Side-chain swaps in a minibinder against HPr

The target is a bacterial HPr family phosphocarrier protein.

Target sequence: MKEFKYVITDAEGIHARPAGELVKAAKEFSSKITITKDGKSGDCKKIFGVMALAVKCGNEVTITVEGEDEEAAAAKIEEFMKSNM

Starting binder sequence: SRDEGLTLYERRRRLLHLVRNILDALEEYGNREDARELARLLARIARRSDRVSRRLLRRLVREIRRNGEKEAVLRALRRFIREYEKEVRRAKQ

Structure prediction before any mutation:
């Protein structure tokens, strides 16, 4: 299992466009990828699960990754979030 | 502590904003498989919503379940938004 935290810097938070792009990136991997905010979780492979968290600028999220390709998936998702969120 | 103390008006405004974002996401990224997931999400939100919001959300859920094609879902969402904007304004009074 891999886990990292990230603070969202996009002024609009995780809105429709970055949520859609996150889902696309997550779907490249077989691992389970979960985003958690304030004890609520969503599957990063389901756009409406991500959007339901209503993550805002300045919110900290926790990403957990578990599976055969978890190391590659965690690295890719962290880099994606740093570049796009 | 982010939802504590919210008025009816503020809760309804947040729901309206969420549904507007859902519309945008569906237009750009959505496909037929997303309609079922969307209906489940909206039904869950409806169960914890006030009576008026719950009624309108349940109608929207039924429309999406009846026809999950992207354009039909987009039309259903736009109808909900138009009606719900009125309810947000009423809650402000």
């Amino acid at each position: 299992m891999k886990e990292f935290k990230y603070v969202i810097t996009d002024a609009e938070g995780i809105h429709a466009r970055p949520a859609g792009e996150l889902v696309k990136a997550a779907k490249e991997f077989s691992s389970k990828i979960t985003i958690t905010k304030d004890g609520k979780s969503g599957d990063c492979k389901k756009i409406f699960g991500v959007m339901a968290l209503a993550v805002k600028c300045g919110n900290e999220v926790t990403i957990t990754v578990e599976g055969e390709d978890e190391e590659a998936a965690a690295a890719k998702i962290e880099e994606f979030m740093k570049s796009n969120m | 502590s982010r939802d504590e103390g919210l008025t009816l008006y503020e809760r309804r405004r947040r729901l309206l904003h969420l549904v507007r974002n859902i519309l945008d996401a569906l237009e750009e990224y959505g496909n037929r498989e997303d309609a079922r997931e969307l209906a489940r999400l909206l039904a869950r939100i409806a169960r914890r919503s006030d009576r008026v919001s719950r009624r309108l959300l349940r109608r929207l859920v039924r429309e999406i379940r009846r026809n999950g094609e992207k354009e039909a879902v987009l039309r259903a969402l736009r109808r909900f938004i138009r009606e719900y904007e009125k309810e947000v304004r009423r809650a402000k009074q």

Every structure and effect described here comes from a computed prediction of the interface, not from measurement.

Trial 1. Binder Leu38, in helix 2, rests against target Phe48. Would you predict a stronger or weaker binder with L38K?

Result: Much weaker, by prediction. No reliable bound pose emerges, probably because a charged lysine is costly to bury beside an aromatic ring. The starting design remains the parent sequence.

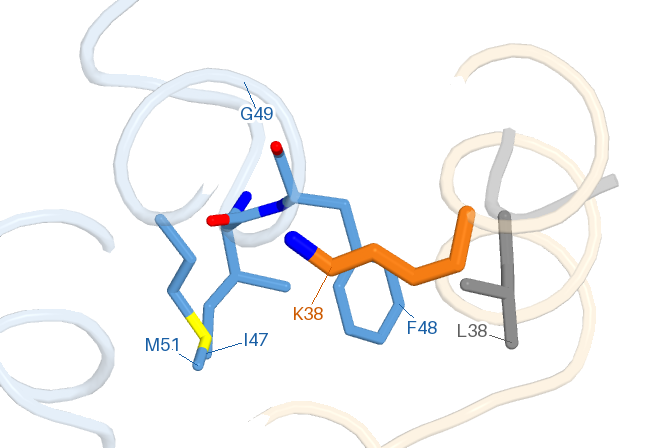
L38K laid onto the earlier pose near target Ile47, Phe48 and Met51, with the old side chain gray, the new one orange and target residues blue. The close-ups each come from a single predicted structure, whose polar contacts are dashed; a bond that most other predictions lack is treated as absent in the text.

Trial 2. Binder Ile22, in helix 1, also touches target Phe48. Would you expect I22E to help the binder engage?

Result: No, it should greatly hinder engagement. The binder cannot be placed with confidence, which suggests that this nonpolar patch is a poor home for a carboxylate. Ile22 stays.

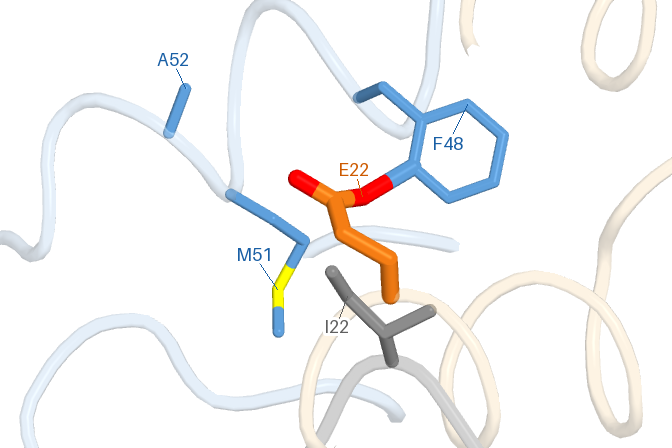
I22E beside target Phe48, Met51 and Ala52.

Trial 3. I22F replaces the same isoleucine, whose partner is target Phe48. Does the variant gain or lose predicted affinity?

Result: It gains predicted affinity and becomes the parent sequence. Phe22 keeps the contact with target Phe48 and also reaches Met51 and Ala52. The broader ring probably covers more of the hydrophobic surface.

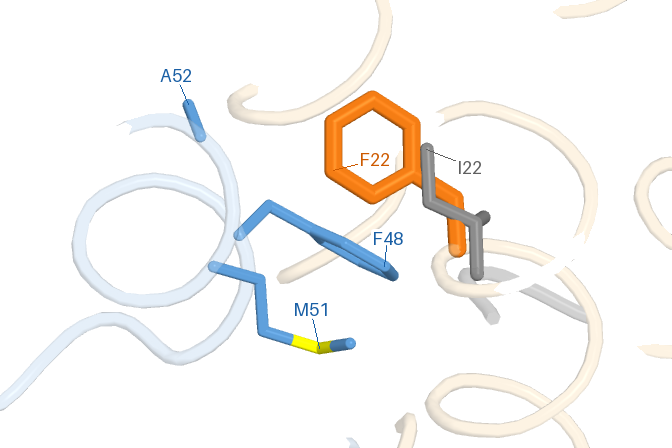
I22F beside target Phe48, Met51 and Ala52.

Trial 4. Binder Leu41, in helix 2, now lies against target Phe48 and Ala52. For binding, is L41V an upgrade or a downgrade?

Result: A large predicted upgrade, and L41V joins I22F in the parent sequence. Val41 touches only target Phe48, while hydrogen bonds appear from binder Tyr29 to target Glu21 and from binder Glu37 to the Phe48 backbone. The shorter side chain may let the helices settle more favourably on the target.

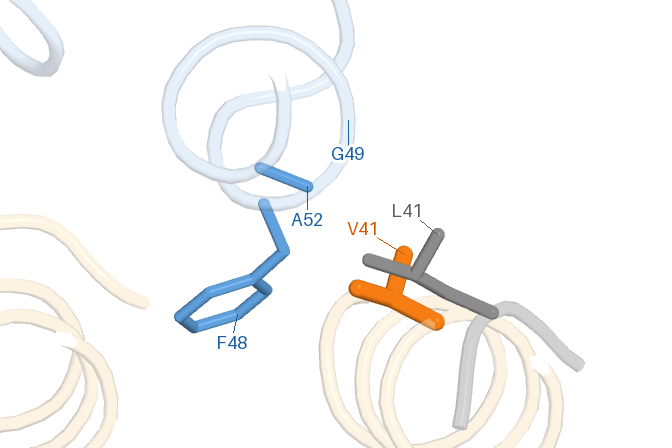
L41V beside target Phe48, Gly49 and Ala52.

Trial 5. Binder Glu37, in helix 2, contacts target Lys46 and Phe48 and hydrogen-bonds to the backbone of Phe48 and Gly49. Does E37I compromise recognition?

Result: Yes, modelled recognition suffers badly, so Glu37 stays. Ile37 touches the same target side chains but cannot form the hydrogen bonds, and binder Val41 shifts from target Phe48 to Ala52. Losing an acidic group beside Lys46 is a likely cost.

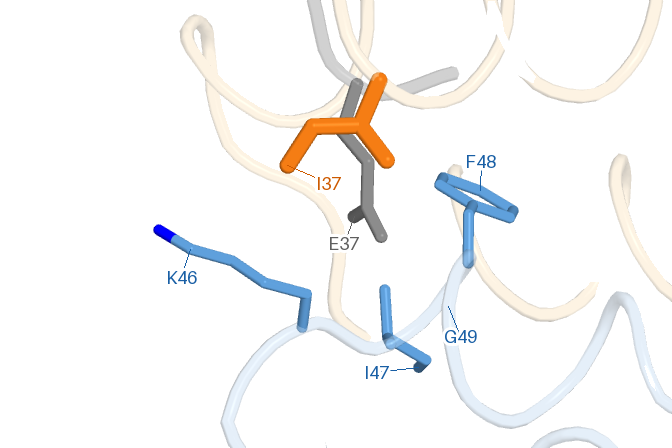
E37I beside target Lys46, Phe48 and Gly49.

Trial 6. Binder Asp34, in helix 2, leans on target Phe48, a turn away from Glu37 and its bonds to the target backbone. Does D34G/E37A favour binding or disfavour it?

Result: It strongly disfavours predicted binding and is dropped. Gly34 only grazes Phe48, and Ala37 has no lasting contact. Both acidic groups are gone and glycine may loosen the helix, but the effects cannot be separated.

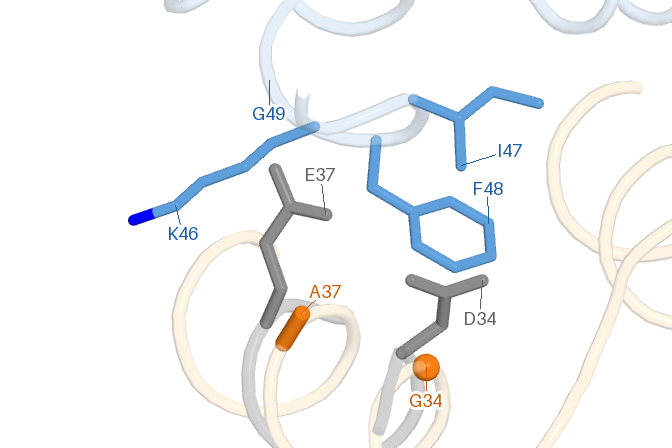
D34G/E37A beside target Lys46, Ile47, Phe48 and Gly49.

Trial 7. Binder Phe22 spans target Phe48, Met51 and Ala52. Would F22W make a stronger or weaker binder?

Result: A far weaker one is predicted, so Phe22 stays. Trp22 hydrogen-bonds to the target Met51 backbone but leaves Ala52. Binder Tyr29 loses its bond to target Glu21, and binder Glu37 loses its Lys46 contact and Phe48 backbone bond. The larger ring seems to unsettle the wider interface.

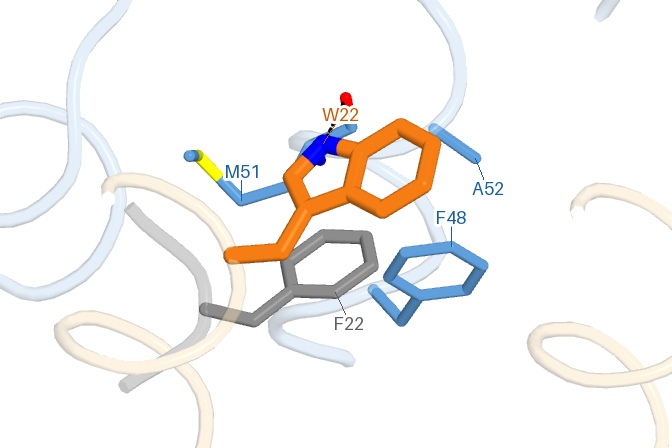
F22W beside target Phe48, Met51 and Ala52.

Trial 8. Binder Asn21, in helix 1, sits against target Met51. Would you expect N21F to help engagement?

Result: No, it is expected to hinder engagement severely, and Asn21 stays. Phe21 still meets Met51, while binder Ala25 loses target Ala16. The ring may be too bulky here, though the contacts hardly explain so large a drop.

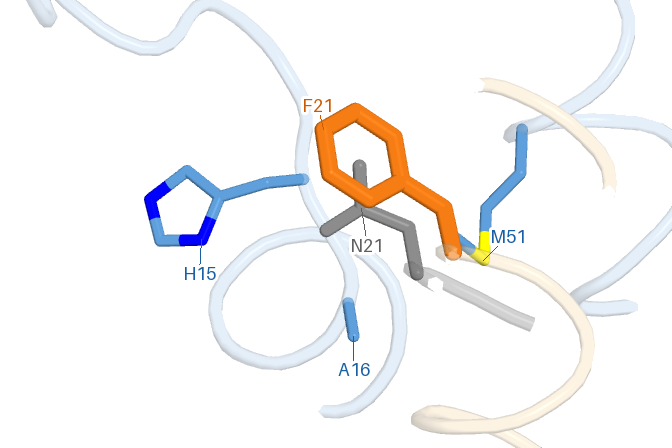
N21F beside target His15, Ala16 and Met51.

Trial 9. Binder Leu18, in helix 1, only brushes target Met51, while Leu38 contacts target Phe48. Does L18F/L38V gain or lose affinity?

Result: It loses much predicted affinity, and neither swap is kept. Phe18 reaches target Ala52 and Val38 still meets Phe48, but binder Glu37 loses its backbone hydrogen bonds and its contact with target Lys46. Adding bulk to one helix while trimming the other may tilt the binder.

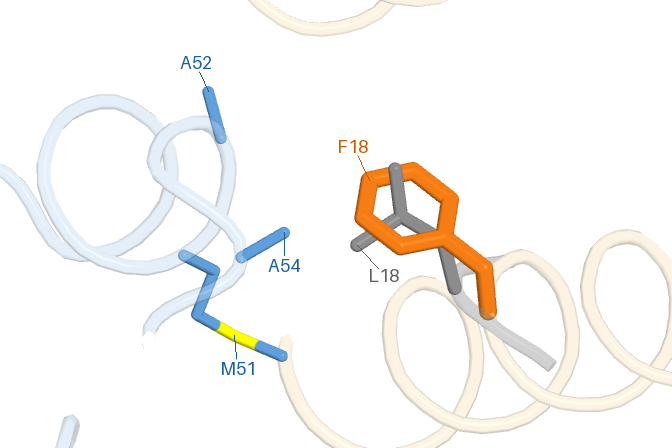
L18F beside target Met51, Ala52 and Ala54.

Trial 10. Binder Phe22 covers target Phe48, Met51 and Ala52, and binder Val41 adjoins Phe48. Is F22L/V41M an upgrade or a downgrade for binding?

Result: A steep predicted downgrade, leaving the parent sequence unchanged. Leu22 misses Ala52, Met41 only skims Phe48 and Met51, and binder Glu37 loses its bond to the Phe48 backbone. Both swaps remain hydrophobic, so shape is the likely problem at one or both sites.

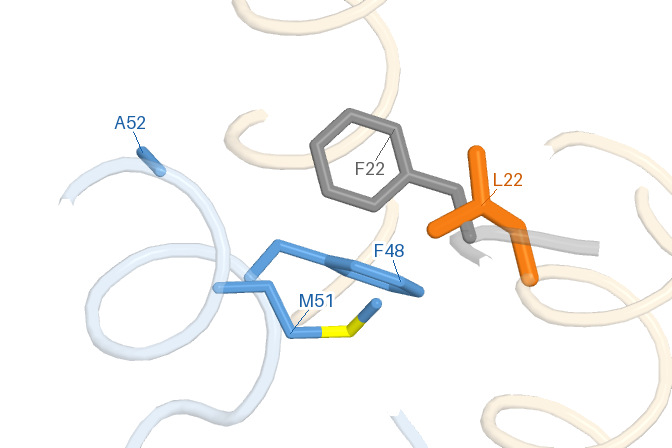
F22L beside target Phe48, Met51 and Ala52.

Trial 11. In binder helix 1, Asp24 scarcely reaches target Ala16, while Ala25 nestles against target Ala16, Ile47 and Met51. Does D24Y/A25L compromise recognition?

Result: Yes, heavily in the prediction, and the pair is discarded. Tyr24 lies against target Ala16 and Arg17, Leu25 keeps the alanine's partners, and binder Tyr29 loses its packing with Arg17. Crowding at position 25 or the loss of an acid near Arg17 could be responsible.

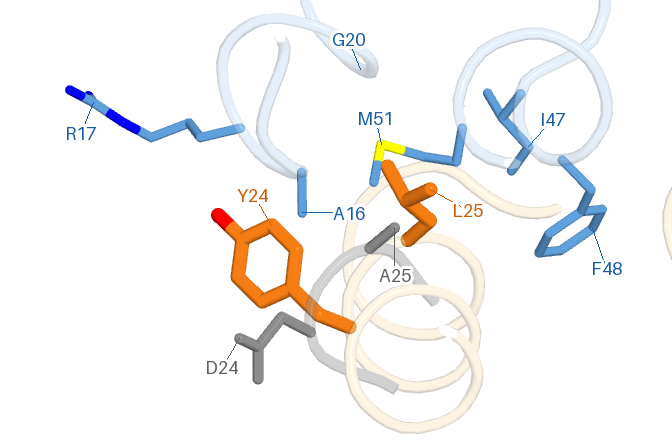
D24Y/A25L beside target Ala16, Arg17, Ile47 and Met51.

Trial 12. Binder Tyr29, in helix 1, contacts target Arg17, Gly20, Lys24 and Ile47 and hydrogen-bonds to Glu21, whereas binder Asp24 just grazes target Ala16. Does D24L/Y29Q favour binding or disfavour it?

Result: Neither, it seems; predicted binding is similar and the parent sequence stands. Leu24 remains marginal and Gln29 has no stable partner. Binder Leu18 now meets target Met51 and binder Asn21 bonds to the target Ala16 backbone, which may compensate.

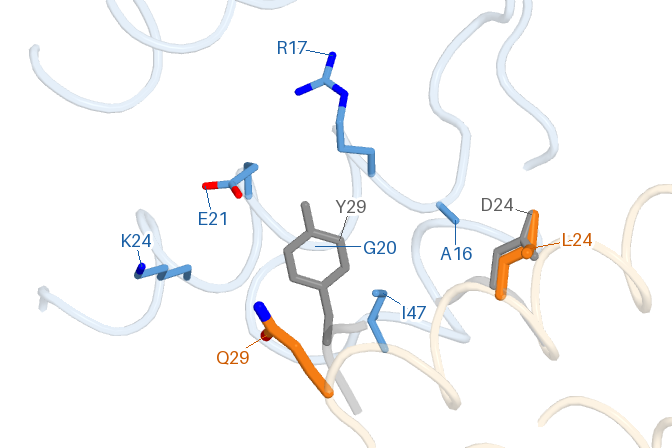
D24L/Y29Q beside target Ala16, Arg17, Glu21 and Lys24.

Trial 13. Binder Arg2, in a loop, has no consistent target contact, and Leu26, in helix 1, touches target Phe48. Would R2E/L26M give a stronger or weaker binder?

Result: Stronger, as modelled, and both swaps enter the parent sequence. Glu2 is also unengaged, and Met26 stays on Phe48. Binder Ala25 gains contact with Phe48, and binder Tyr29 bonds to the target Arg17 backbone. Flexible methionine may improve the fit, but the charge reversal could also contribute.

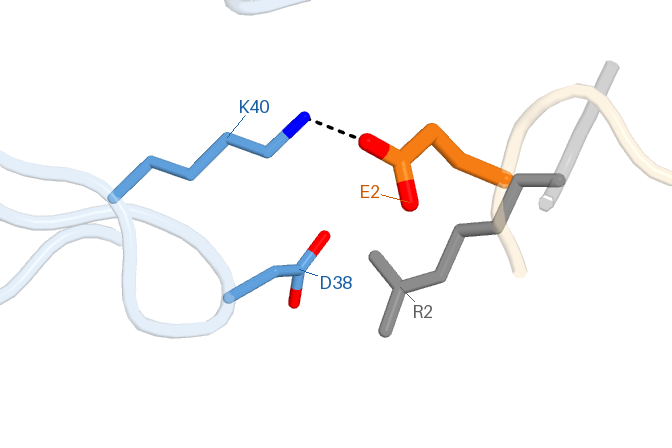
R2E with target Asp38 and Lys40.

Trial 14. Binder Phe22 still lies across target Phe48, Met51 and Ala52. Would you expect F22V to help the binder engage?

Result: No, it is predicted to hinder engagement, so Phe22 stays. Val22 reaches only Phe48, and binder Asn21 loses target Met51. Like isoleucine, valine appears too small to cover the patch.

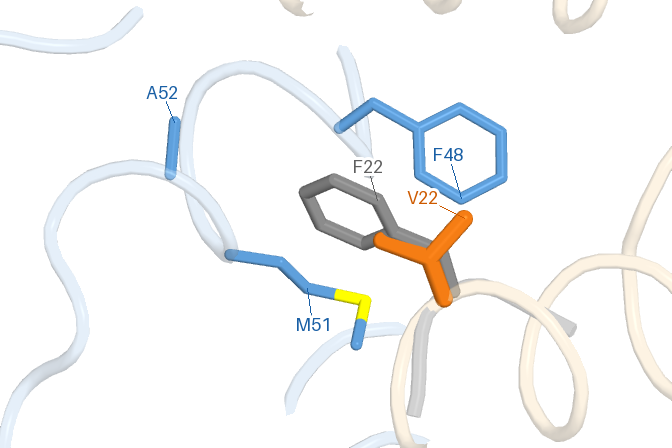
F22V beside target Phe48, Met51 and Ala52.

Trial 15. Binder Glu37 touches target Lys46 and Phe48 and bonds to the backbone of Phe48 and Gly49. Does E37D gain or lose affinity?

Result: Neither; predicted affinity is about the same, and Glu37 is retained. Asp37 keeps only the Lys46 contact, and target Ala52 now meets binder Val41 instead of Phe22. Set against E37I, this suggests that negative charge matters more here than the backbone bonds.

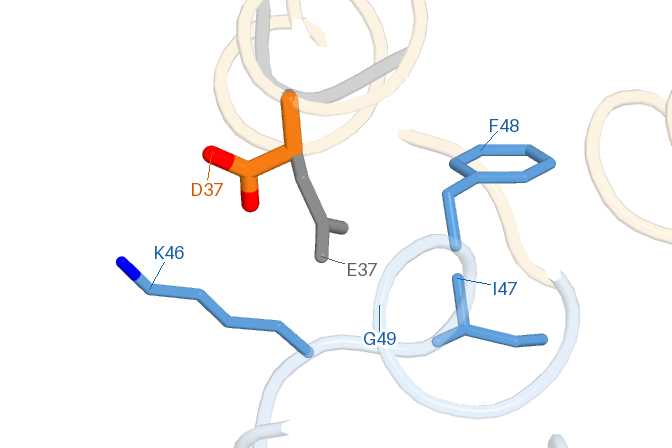
E37D beside target Lys46, Phe48 and Gly49.

Trial 16. Binder Asp34 and Leu38 both border target Phe48. For binding, is D34F/L38W an upgrade or a downgrade?

Result: A major predicted downgrade, and it is not kept. With no dependable pose, the new contacts are unknown. The large rings may take up the space that Phe48 needs.

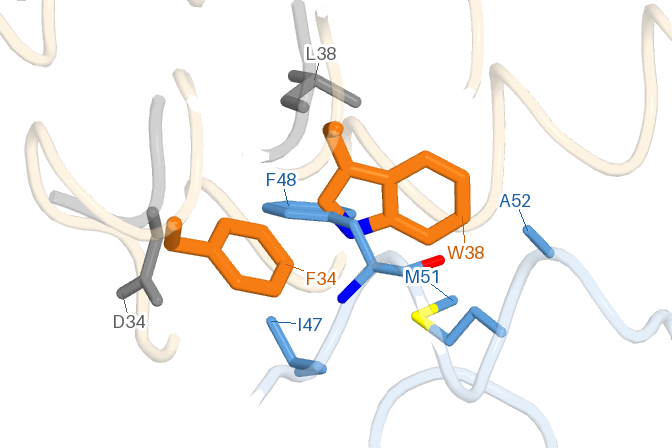
D34F/L38W laid onto the earlier pose near target Ile47, Phe48 and Met51.

Trial 17. Binder Glu37 lies against target Lys46 and, like binder Leu38, touches target Phe48. Does E37K/L38F compromise recognition?

Result: Yes, computed recognition falls sharply, and the parent sequence stands. No trustworthy pose is found. Lys37 may repel target Lys46, and Phe38 may crowd target Phe48.

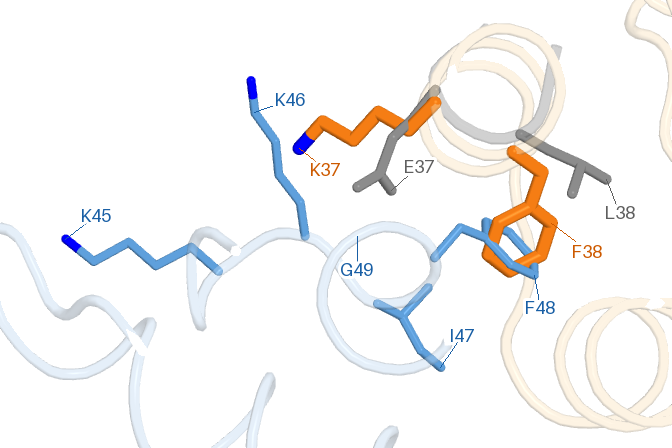
E37K/L38F laid onto the earlier pose near target Lys45, Lys46 and Phe48.

Trial 18. Binder Glu37 bonds to the target backbone at Phe48 and Gly49, and binder Val41 rests on Phe48. Does E37W/V41S favour binding or disfavour it?

Result: It greatly disfavours predicted binding and is set aside. Trp37 touches only target Lys46, and Ser41 bonds to the Phe48 backbone. Salt bridges form from binder Glu2 to target Lys56 and binder Glu33 to target Lys46, but apparently cannot offset losing the acid at 37 and the packing around Phe48.

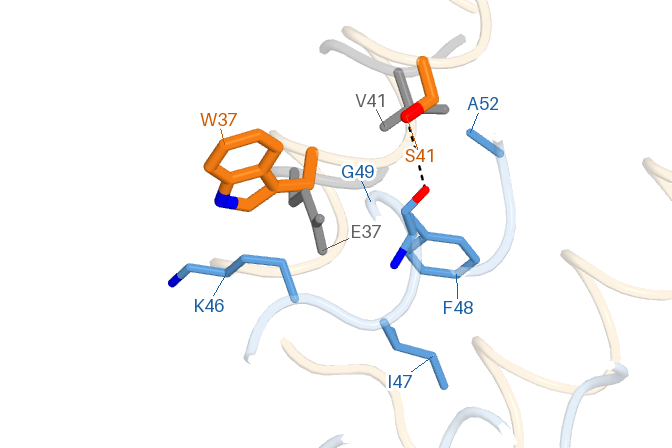
E37W/V41S beside target Lys46, Phe48, Gly49 and Ala52.

The best design overall carries R2E/I22F/L26M/L41V. Its interface is confidently modelled, and it is predicted to bind far better than the start.

Final binder sequence: SEDEGLTLYERRRRLLHLVRNFLDAMEEYGNREDARELARVLARIARRSDRVSRRLLRRLVREIRRNGEKEAVLRALRRFIREYEKEVRRAKQ

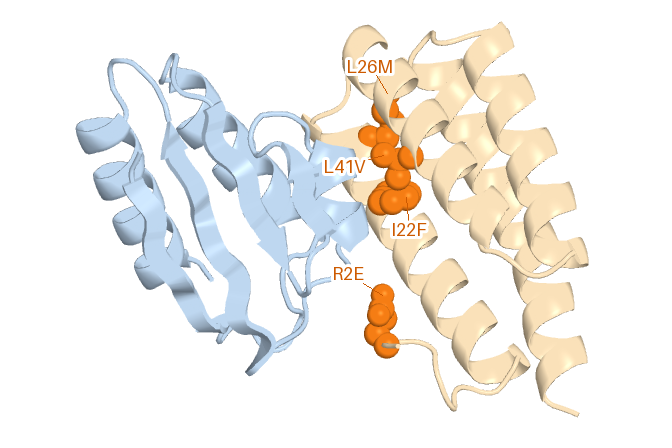
The final complex, with the target pale blue, the binder pale orange and side chains that differ from the start as orange spheres.

The predictions favour a close-fitting, largely hydrophobic pocket around target Phe48, built from binder positions 22, 25, 26, 34, 37, 38 and 41. At 22, phenylalanine does best of the residues tried, extending to target Met51 and Ala52. At 41, compact valine beats leucine. Position 38 is best left as leucine, and 37 suits an acid, glutamate or aspartate, beside target Lys46. Binder Met26 and Glu2 are supported only as a pair. Keeping binder Asn21, Ala25 and Asp34 looks prudent, although the last two change only in paired swaps, while Tyr29 appears replaceable despite its broad contact.

The predictions argue against charge at binder position 22 or 38, removing the acid at 37, and oversized side chains at 21, 22 or elsewhere around the pocket. A new hydrogen bond or salt bridge is no assurance of better predicted binding if the fit around target Phe48 is disturbed.